Client: The target is a GUN4 domain-containing protein from Leptolyngbyales, with this sequence: MSQQLPDEHYQTLSNYLESNQWKEADQATTLLMQQSSTDLLILDELWTRFSAGRFGFSIQSQIWQEVGCAIAAPPHYNYSSSWESGDSDFEQEKIDKFAQRVGWINNRSQWVGYEDLNFSLNAPYGHLPIGHGRSMGSLIRRFSYIVAAKNV

The starting design is a 64-residue minibinder: SEDKERLLEAFTRAARERGFSEEKIEKDLRKLRGMNFDEIQDWLFANGFPPDPKNPFKFIPPGQ

Modelled complex:
């Protein structure tokens, strides 16, 4: 009889979400996202369930698509050329619009530092999780994966 | 890459301005030099150096 051992990091995340420890839940999510074995859809289900649909990759990917951000085939993005061309400026403008919608850019048009984020249910829809990475490449990879996985 | 070195120089300047010790800056730089541009940006976001939306080589001071 095979036995699936509980992944204590998923349980740790679940415990934080259940007890409304949103910052700790985000930090646990960041650690999980750095592991190749992690199933991002499990993270999404936990965040969605315990936030009653306010948080999670699903609502973030919906907003991502609504503002028109890129959905890319994986995986290599050459960043050495992007900041000096017009292509990265166009995509960054859309990503900034996404960030404004989810509250990662404040009303002074500035990216919010991690310690200044709103770790509560009063935050905008899709505000959490931050998870691993807010760079353009990390966000494109995250939401390209989520959109593809959900369309199966 | 040229953009990666520019980003690390911008980080170094910003960290000095905030009063970080040269020892801490050197330790961070040794870690960051092993990363690509994207990974460095992710680290900077997580460590109190969110970029200016209009210039990825400038950083928003804490608490703004």
């Amino acid at each position: 009889m095979s036995q699936q051992l509980p992944d204590e990091h998923y349980q740790t995340l679940s415990n934080y979400l259940e007890s409304n420890q949103w910052k700790e839940a985000d930090q646990a999510t960041t650690l999980l996202m750095q592991q190749s074995s992690t199933d991002l859809l499990i993270l999404d289900e936990l965040w969605t369930r315990f936030s009653a649909g306010r948080f999670g990759f699903s609502i973030q990917s919906q907003i991502w698509q609504e503002v028109g951000c890129a959905i890319a085939a994986p995986p290599h993005y050459n960043y050495s050329s992007s900041w000096e061309s017009g292509d990265s400026d166009f995509e960054q403008e859309k990503i900034d619009k996404f960030a404004q919608r989810v509250g990662w850019i404040n009303n002074r048009s500035q990216w919010v530092g991690y310690e200044d984020l709103n770790f509560s249910l009063n935050a905008p829809y899709g505000h959490l999780p931050i998870g691993h990475g807010r760079s353009m490449g990390s966000l494109i990879r995250r939401f390209s994966y989520i959109v593809a996985a959900k369309n199966v | 890459s040229e953009d990666k070195e520019r980003l690390l120089e911008a980080f170094t300047r910003a960290a000095r301005e905030r009063g970080f010790s040269e020892e801490k800056i050197e330790k961070d730089l040794r870690k960051l030099r092993g990363m690509n541009f994207d990974e460095i940006q992710d680290w900077l976001f997580a460590n109190g150096f969110p970029p200016d939306p209009k210039n990825p080589f400038k950083f928003i001071p804490p608490g703004q």

How does it sit?

Consultant: It meets the target mainly through its third helix and the loop that follows. On the helix, F37 rests against target W83, D38 forms a salt bridge with target R141, D42 hydrogen-bonds around target S135, and F45 lies against target W111 and R134. From the loop, P51, P53 and I60 also reach W111. In the first helix, E2 and D3 sit near the like charge of target E84. All these structures and outcomes are model predictions, and experiments might show something different.

Client: The first candidate is P53R+P56R. In the binder's loop, P53 touches target Q110 and W111, and P56 touches target W83. How does it fare?

Consultant: It ranks worse than the parent sequence, meaning the best design so far. No reliable binding position emerges. Losing both prolines may loosen the loop, but the effects of the two mutations can't be separated.

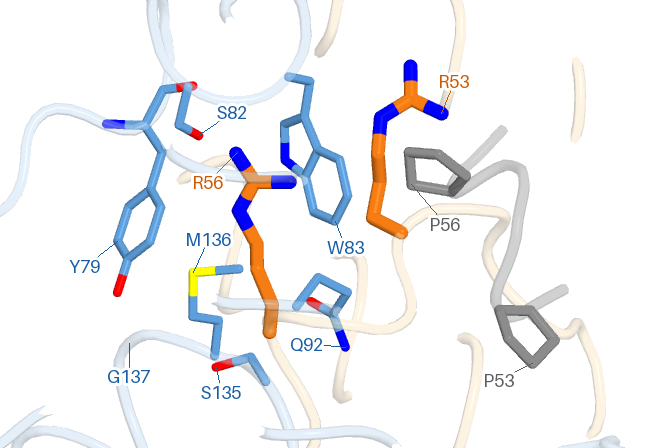
P53R+P56R overlaid on the parent's pose near target Y79, W83 and S135, with old side chains gray, new ones orange and target residues blue. Each close-up shows one of several predicted models, with close polar atoms joined by dashes; only those that persist from model to model count as bonds in the text.

Client: What about F45V, in the third helix, where the phenylalanine contacts target W111 and R134?

Consultant: Computed binding goes down, and the placement is uncertain. Valine is hydrophobic too, but probably too short to cover the surface that the ring does.

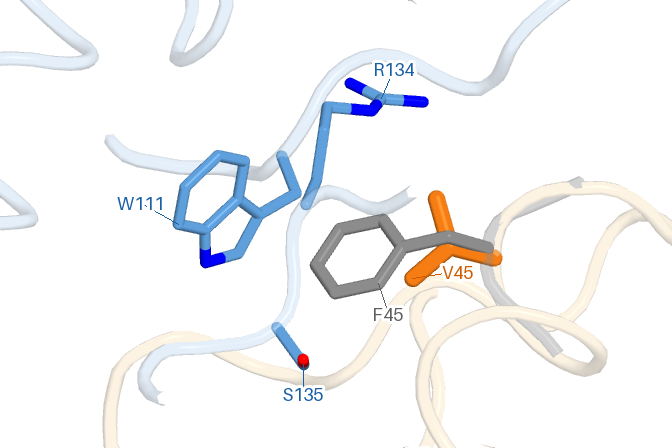
F45V on the parent's pose, beside target W111, R134 and S135.

Client: F37W enlarges the ring that the same helix sets against target W83. What happens?

Consultant: That is expected to hurt. The prediction settles on no clear complex, so I can only suggest that the bulkier ring fits poorly there.

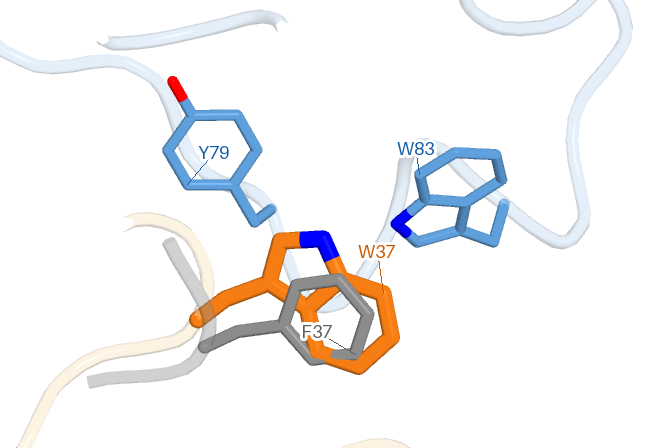
F37W on the parent's pose, with target Y79 and W83.

Client: Next is F45D+P50I. F45 lies against target W111 and R134, while P50, in the loop, only grazes target W111 and G113.

Consultant: The pair is inferior by the score, with no dependable pose. Aspartate puts a charge where an aromatic ring sat, which is plausibly costly, but the isoleucine's share is unknown.

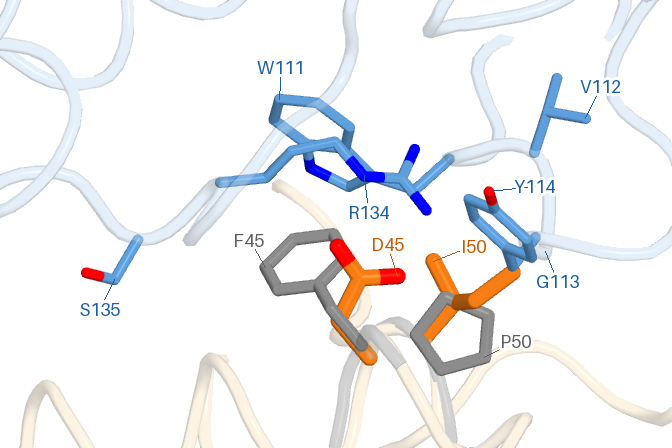
F45D+P50I on the parent's pose, near target W111, G113 and R134.

Client: And P51I? That loop proline sits against target W111.

Consultant: It is expected to be a weaker binder, and its position on the target is in doubt. Proline restrains the backbone and can stack on a tryptophan, and isoleucine may reproduce neither role.

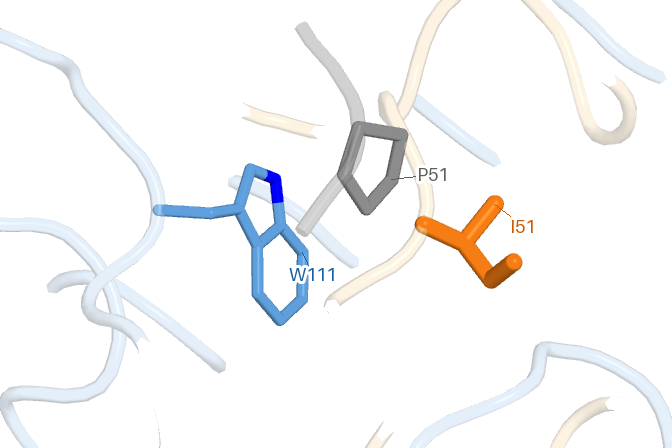
P51I next to target W111.

Client: Take D42T+P53K. D42, in the third helix, touches target G133 and hydrogen-bonds to the backbone of R134 and S135 and to the serines S135 and S138. P53 meets target Q110 and W111.

Consultant: This candidate ranks worse and can't be placed with confidence. Threonine seems unlikely to sustain the aspartate's hydrogen bonds, though the lysine could also be responsible.

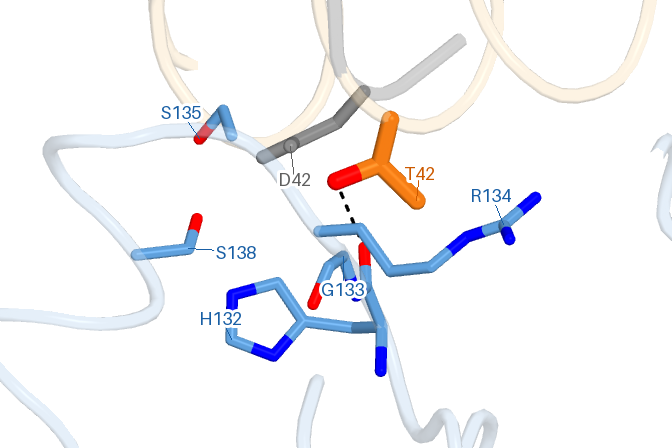
D42T among target G133, R134, S135 and S138.

Client: What does D42S do alone, at that same hydrogen-bonding site?

Consultant: Computed binding drops, again without a trustworthy pose. Backbone NH groups and serine hydroxyls are good partners for a carboxylate, and a short, neutral side chain probably can't engage them all.

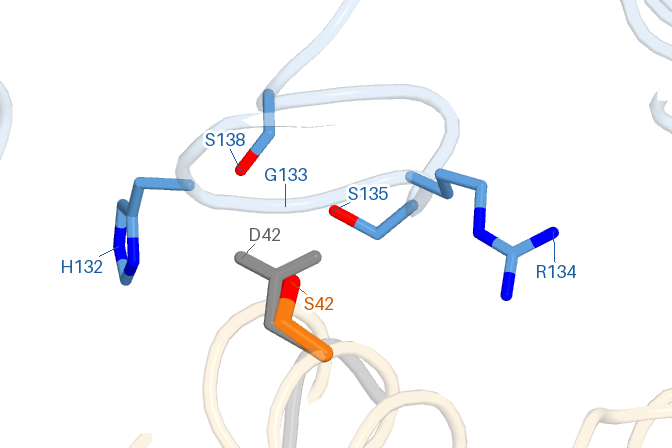
D42S on the parent's pose, facing target R134, S135 and S138.

Client: How about P50L, where the loop proline makes only glancing contact with target W111 and G113?

Consultant: It ranks better and becomes the parent sequence. L50 now sits snugly against both W111 and G113, although binder I60 loses its contacts with target Q110 and W111. Leucine reaches farther than proline, so it likely fills space left open beside the tryptophan. Glycine has no side chain, which lets a hydrophobic group come close.

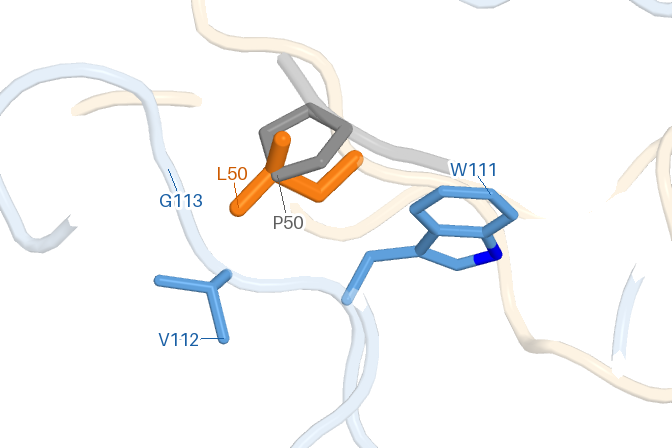
P50L with target W111, V112 and G113.

Client: With L50 in place, consider D3G+R6F in the first helix. D3 just brushes target S80, and R6 has no lasting contact with the target.

Consultant: It ranks far worse, and no convincing complex forms in the prediction. The old contacts are too sparse to explain that. Glycine may destabilize the helix, or the phenylalanine may disturb the fold.

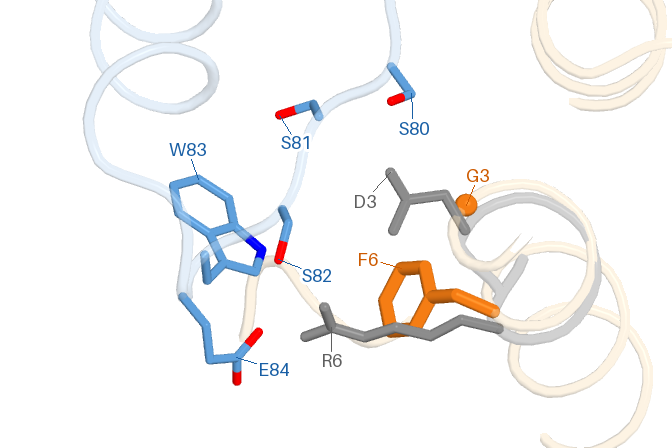
D3G+R6F on the parent's pose, near target S80, W83 and E84.

Client: F45Q puts glutamine in place of the ring against target W111 and R134. What is the result?

Consultant: Computed binding goes down sharply, leaving the pose unresolved. Glutamine has more reach than valine, but its polar amide is presumably a poor substitute for a flat hydrophobic face.

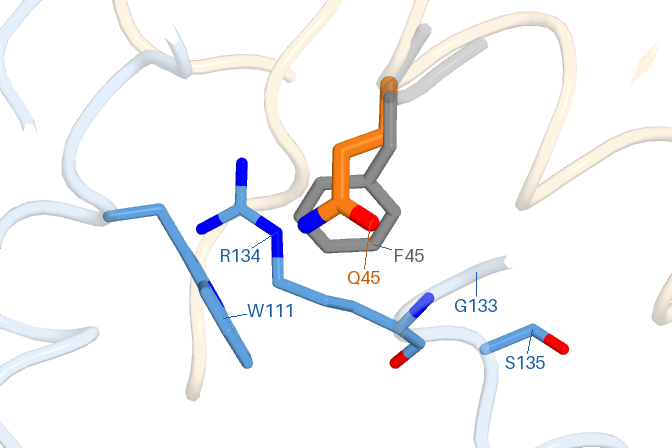
F45Q on the parent's pose, with target W111, R134 and S135.

Client: Then comes D3N+F45W, changing both the light touch on target S80 and the ring against target W111 and R134.

Consultant: It is far inferior by the score, with no secure placement. Both mutations look chemically mild, and this candidate alone can't show which one matters.

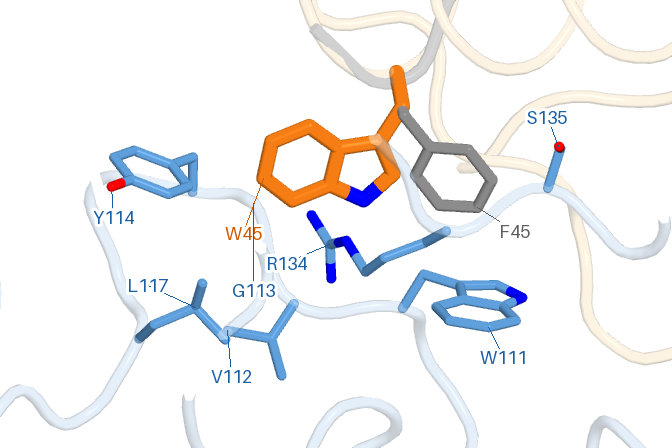
F45W on the parent's pose, near target W111, Y114 and R134.

Client: What about P51Q, at the loop's contact with target W111?

Consultant: It is expected to be a much weaker binder, and its docking is uncertain. A flexible polar side chain likely gives up both the loop's stiffness and the close fit to the tryptophan.

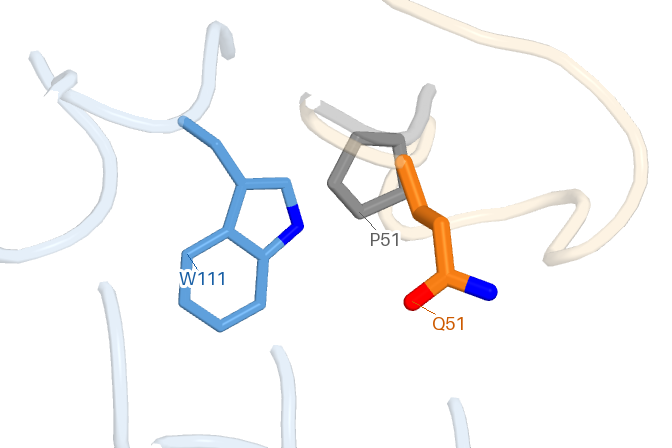
P51Q on the parent's pose, beside target W111.

Client: And P51M, which offers target W111 a hydrophobic side chain in place of that proline?

Consultant: That also ranks far worse and lacks a reliable pose. Isoleucine, glutamine and methionine all lose ground here, which suggests that the proline's shape matters more than hydrophobicity alone.

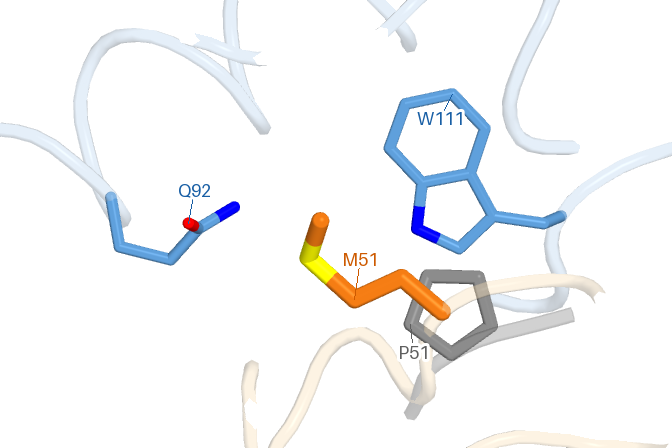
P51M with target Q92 and W111.

Client: How does F45W do by itself against target W111 and R134?

Consultant: It is expected to hurt badly, with no clear binding position, so the tryptophan is enough to cause a large drop without D3N. Smaller, polar and larger replacements all fall short. I infer that this site closely matches the size and character of phenylalanine.

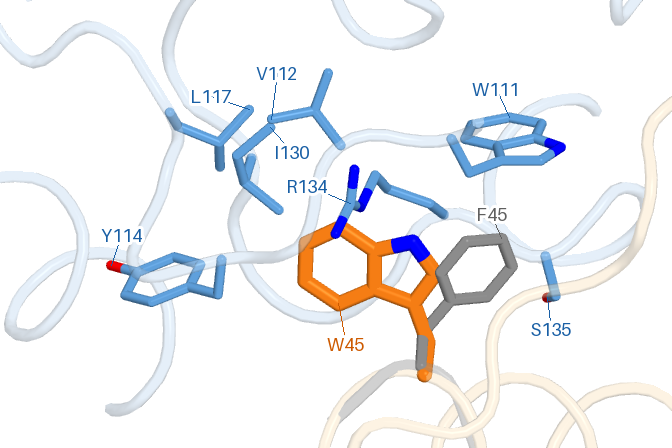
F45W on the parent's pose, among target W111, L117 and R134.

Client: Now D3Y+P53R. In the current parent sequence, D3 skims target S80, and P53 lies against target I105, S109 and W111.

Consultant: This candidate is superior by the score, and both mutations carry forward. Y3 makes firm contact with S80. R53 rests against target I105 and D96, forms a salt bridge with D96, and hydrogen-bonds to S109, including its backbone. Arginine suits such a site because its stem can cover a hydrophobic residue while its tip meets polar partners. Tyrosine adds contact area and removes a negative charge near an acidic part of the target. Either mutation, or both, could account for the gain.

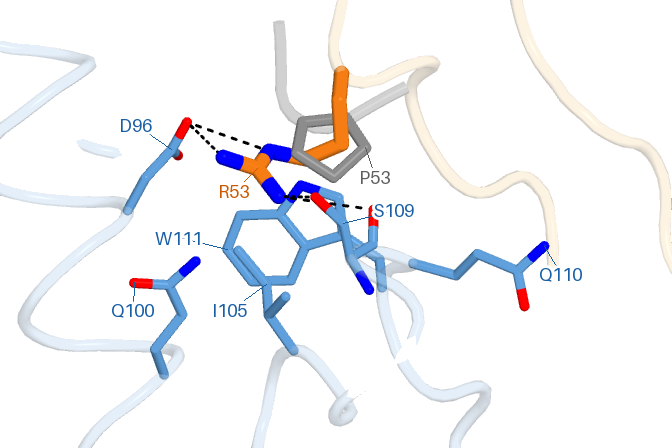
P53R with target D96, I105, S109 and W111.

Client: On that background, what does P56R do? The loop proline there leans on target W83.

Consultant: Computed binding goes up, and this becomes the parent sequence. R56 hydrogen-bonds to target S88 and forms a salt bridge with target D89. The binder also shifts, bringing its F37 against target E84. The new charge pairing is a likely reason for the gain. These same two arginines rank worse on the starting design, so their value seems to depend on L50, Y3 or both being present.

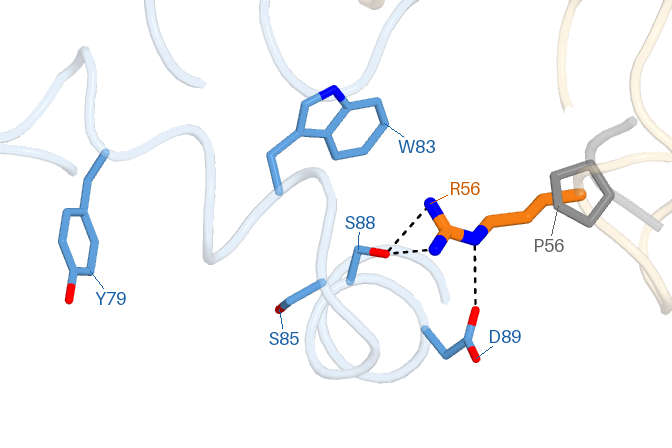
P56R near target W83, S88 and D89.

Client: What about D42Q, replacing the aspartate that touches target G133 and hydrogen-bonds with R134, S135 and S138?

Consultant: It ranks far worse, and the pose becomes doubtful. Glutamine can hydrogen-bond, but it is longer and uncharged. Like serine, it probably can't match the way a compact carboxylate fits this site.

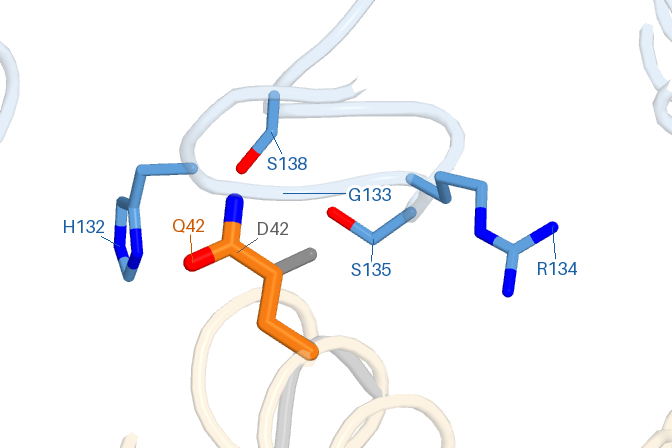
D42Q on the parent's pose, facing target R134, S135 and S138.

Client: Which design is best overall?

Consultant: The one carrying D3Y+P50L+P53R+P56R, which ranks far better than the start and has a confidently predicted interface. Its sequence is: SEYKERLLEAFTRAARERGFSEEKIEKDLRKLRGMNFDEIQDWLFANGFLPDRKNRFKFIPPGQ

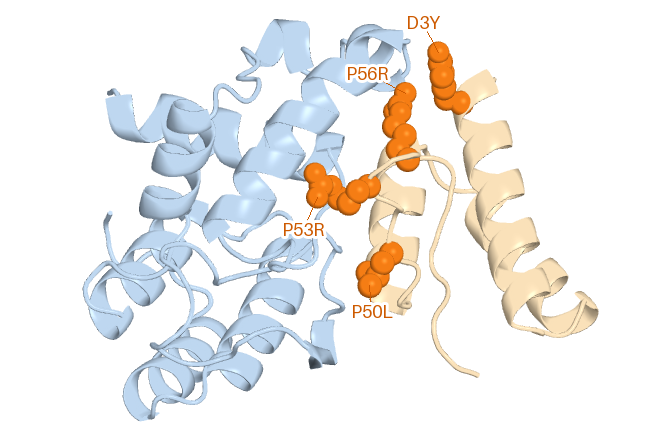
The whole final complex, with the target pale blue, the binder pale orange and the side chains that differ from the start as orange spheres.

Client: So what does this target want from a binder?

Consultant: The predictions favor a hydrophobic cluster around target W111, made of phenylalanine at binder position 45, leucine at 50 and proline at 51. Beside it, they favor aspartate at 42 to hydrogen-bond with the target's R134 and S135 backbone and nearby serines. Binder Q41 against target S135 and the salt bridge from binder D38 to target R141 persist too, though no candidate tests them.

With that cluster in place, the predictions favor arginines at 53 and 56, paired with target D96 and D89. Target E84 ends up against the binder's aromatic Y3 and F37, with a hydrogen bond from binder S1, although the tyrosine's own contribution remains unknown.

They argue against replacing D42, F45 or P51, even with similar residues, against enlarging F37 to tryptophan, and against combining glycine at 3 with phenylalanine at 6. They also discourage adding the two loop arginines to an otherwise unchanged starting design.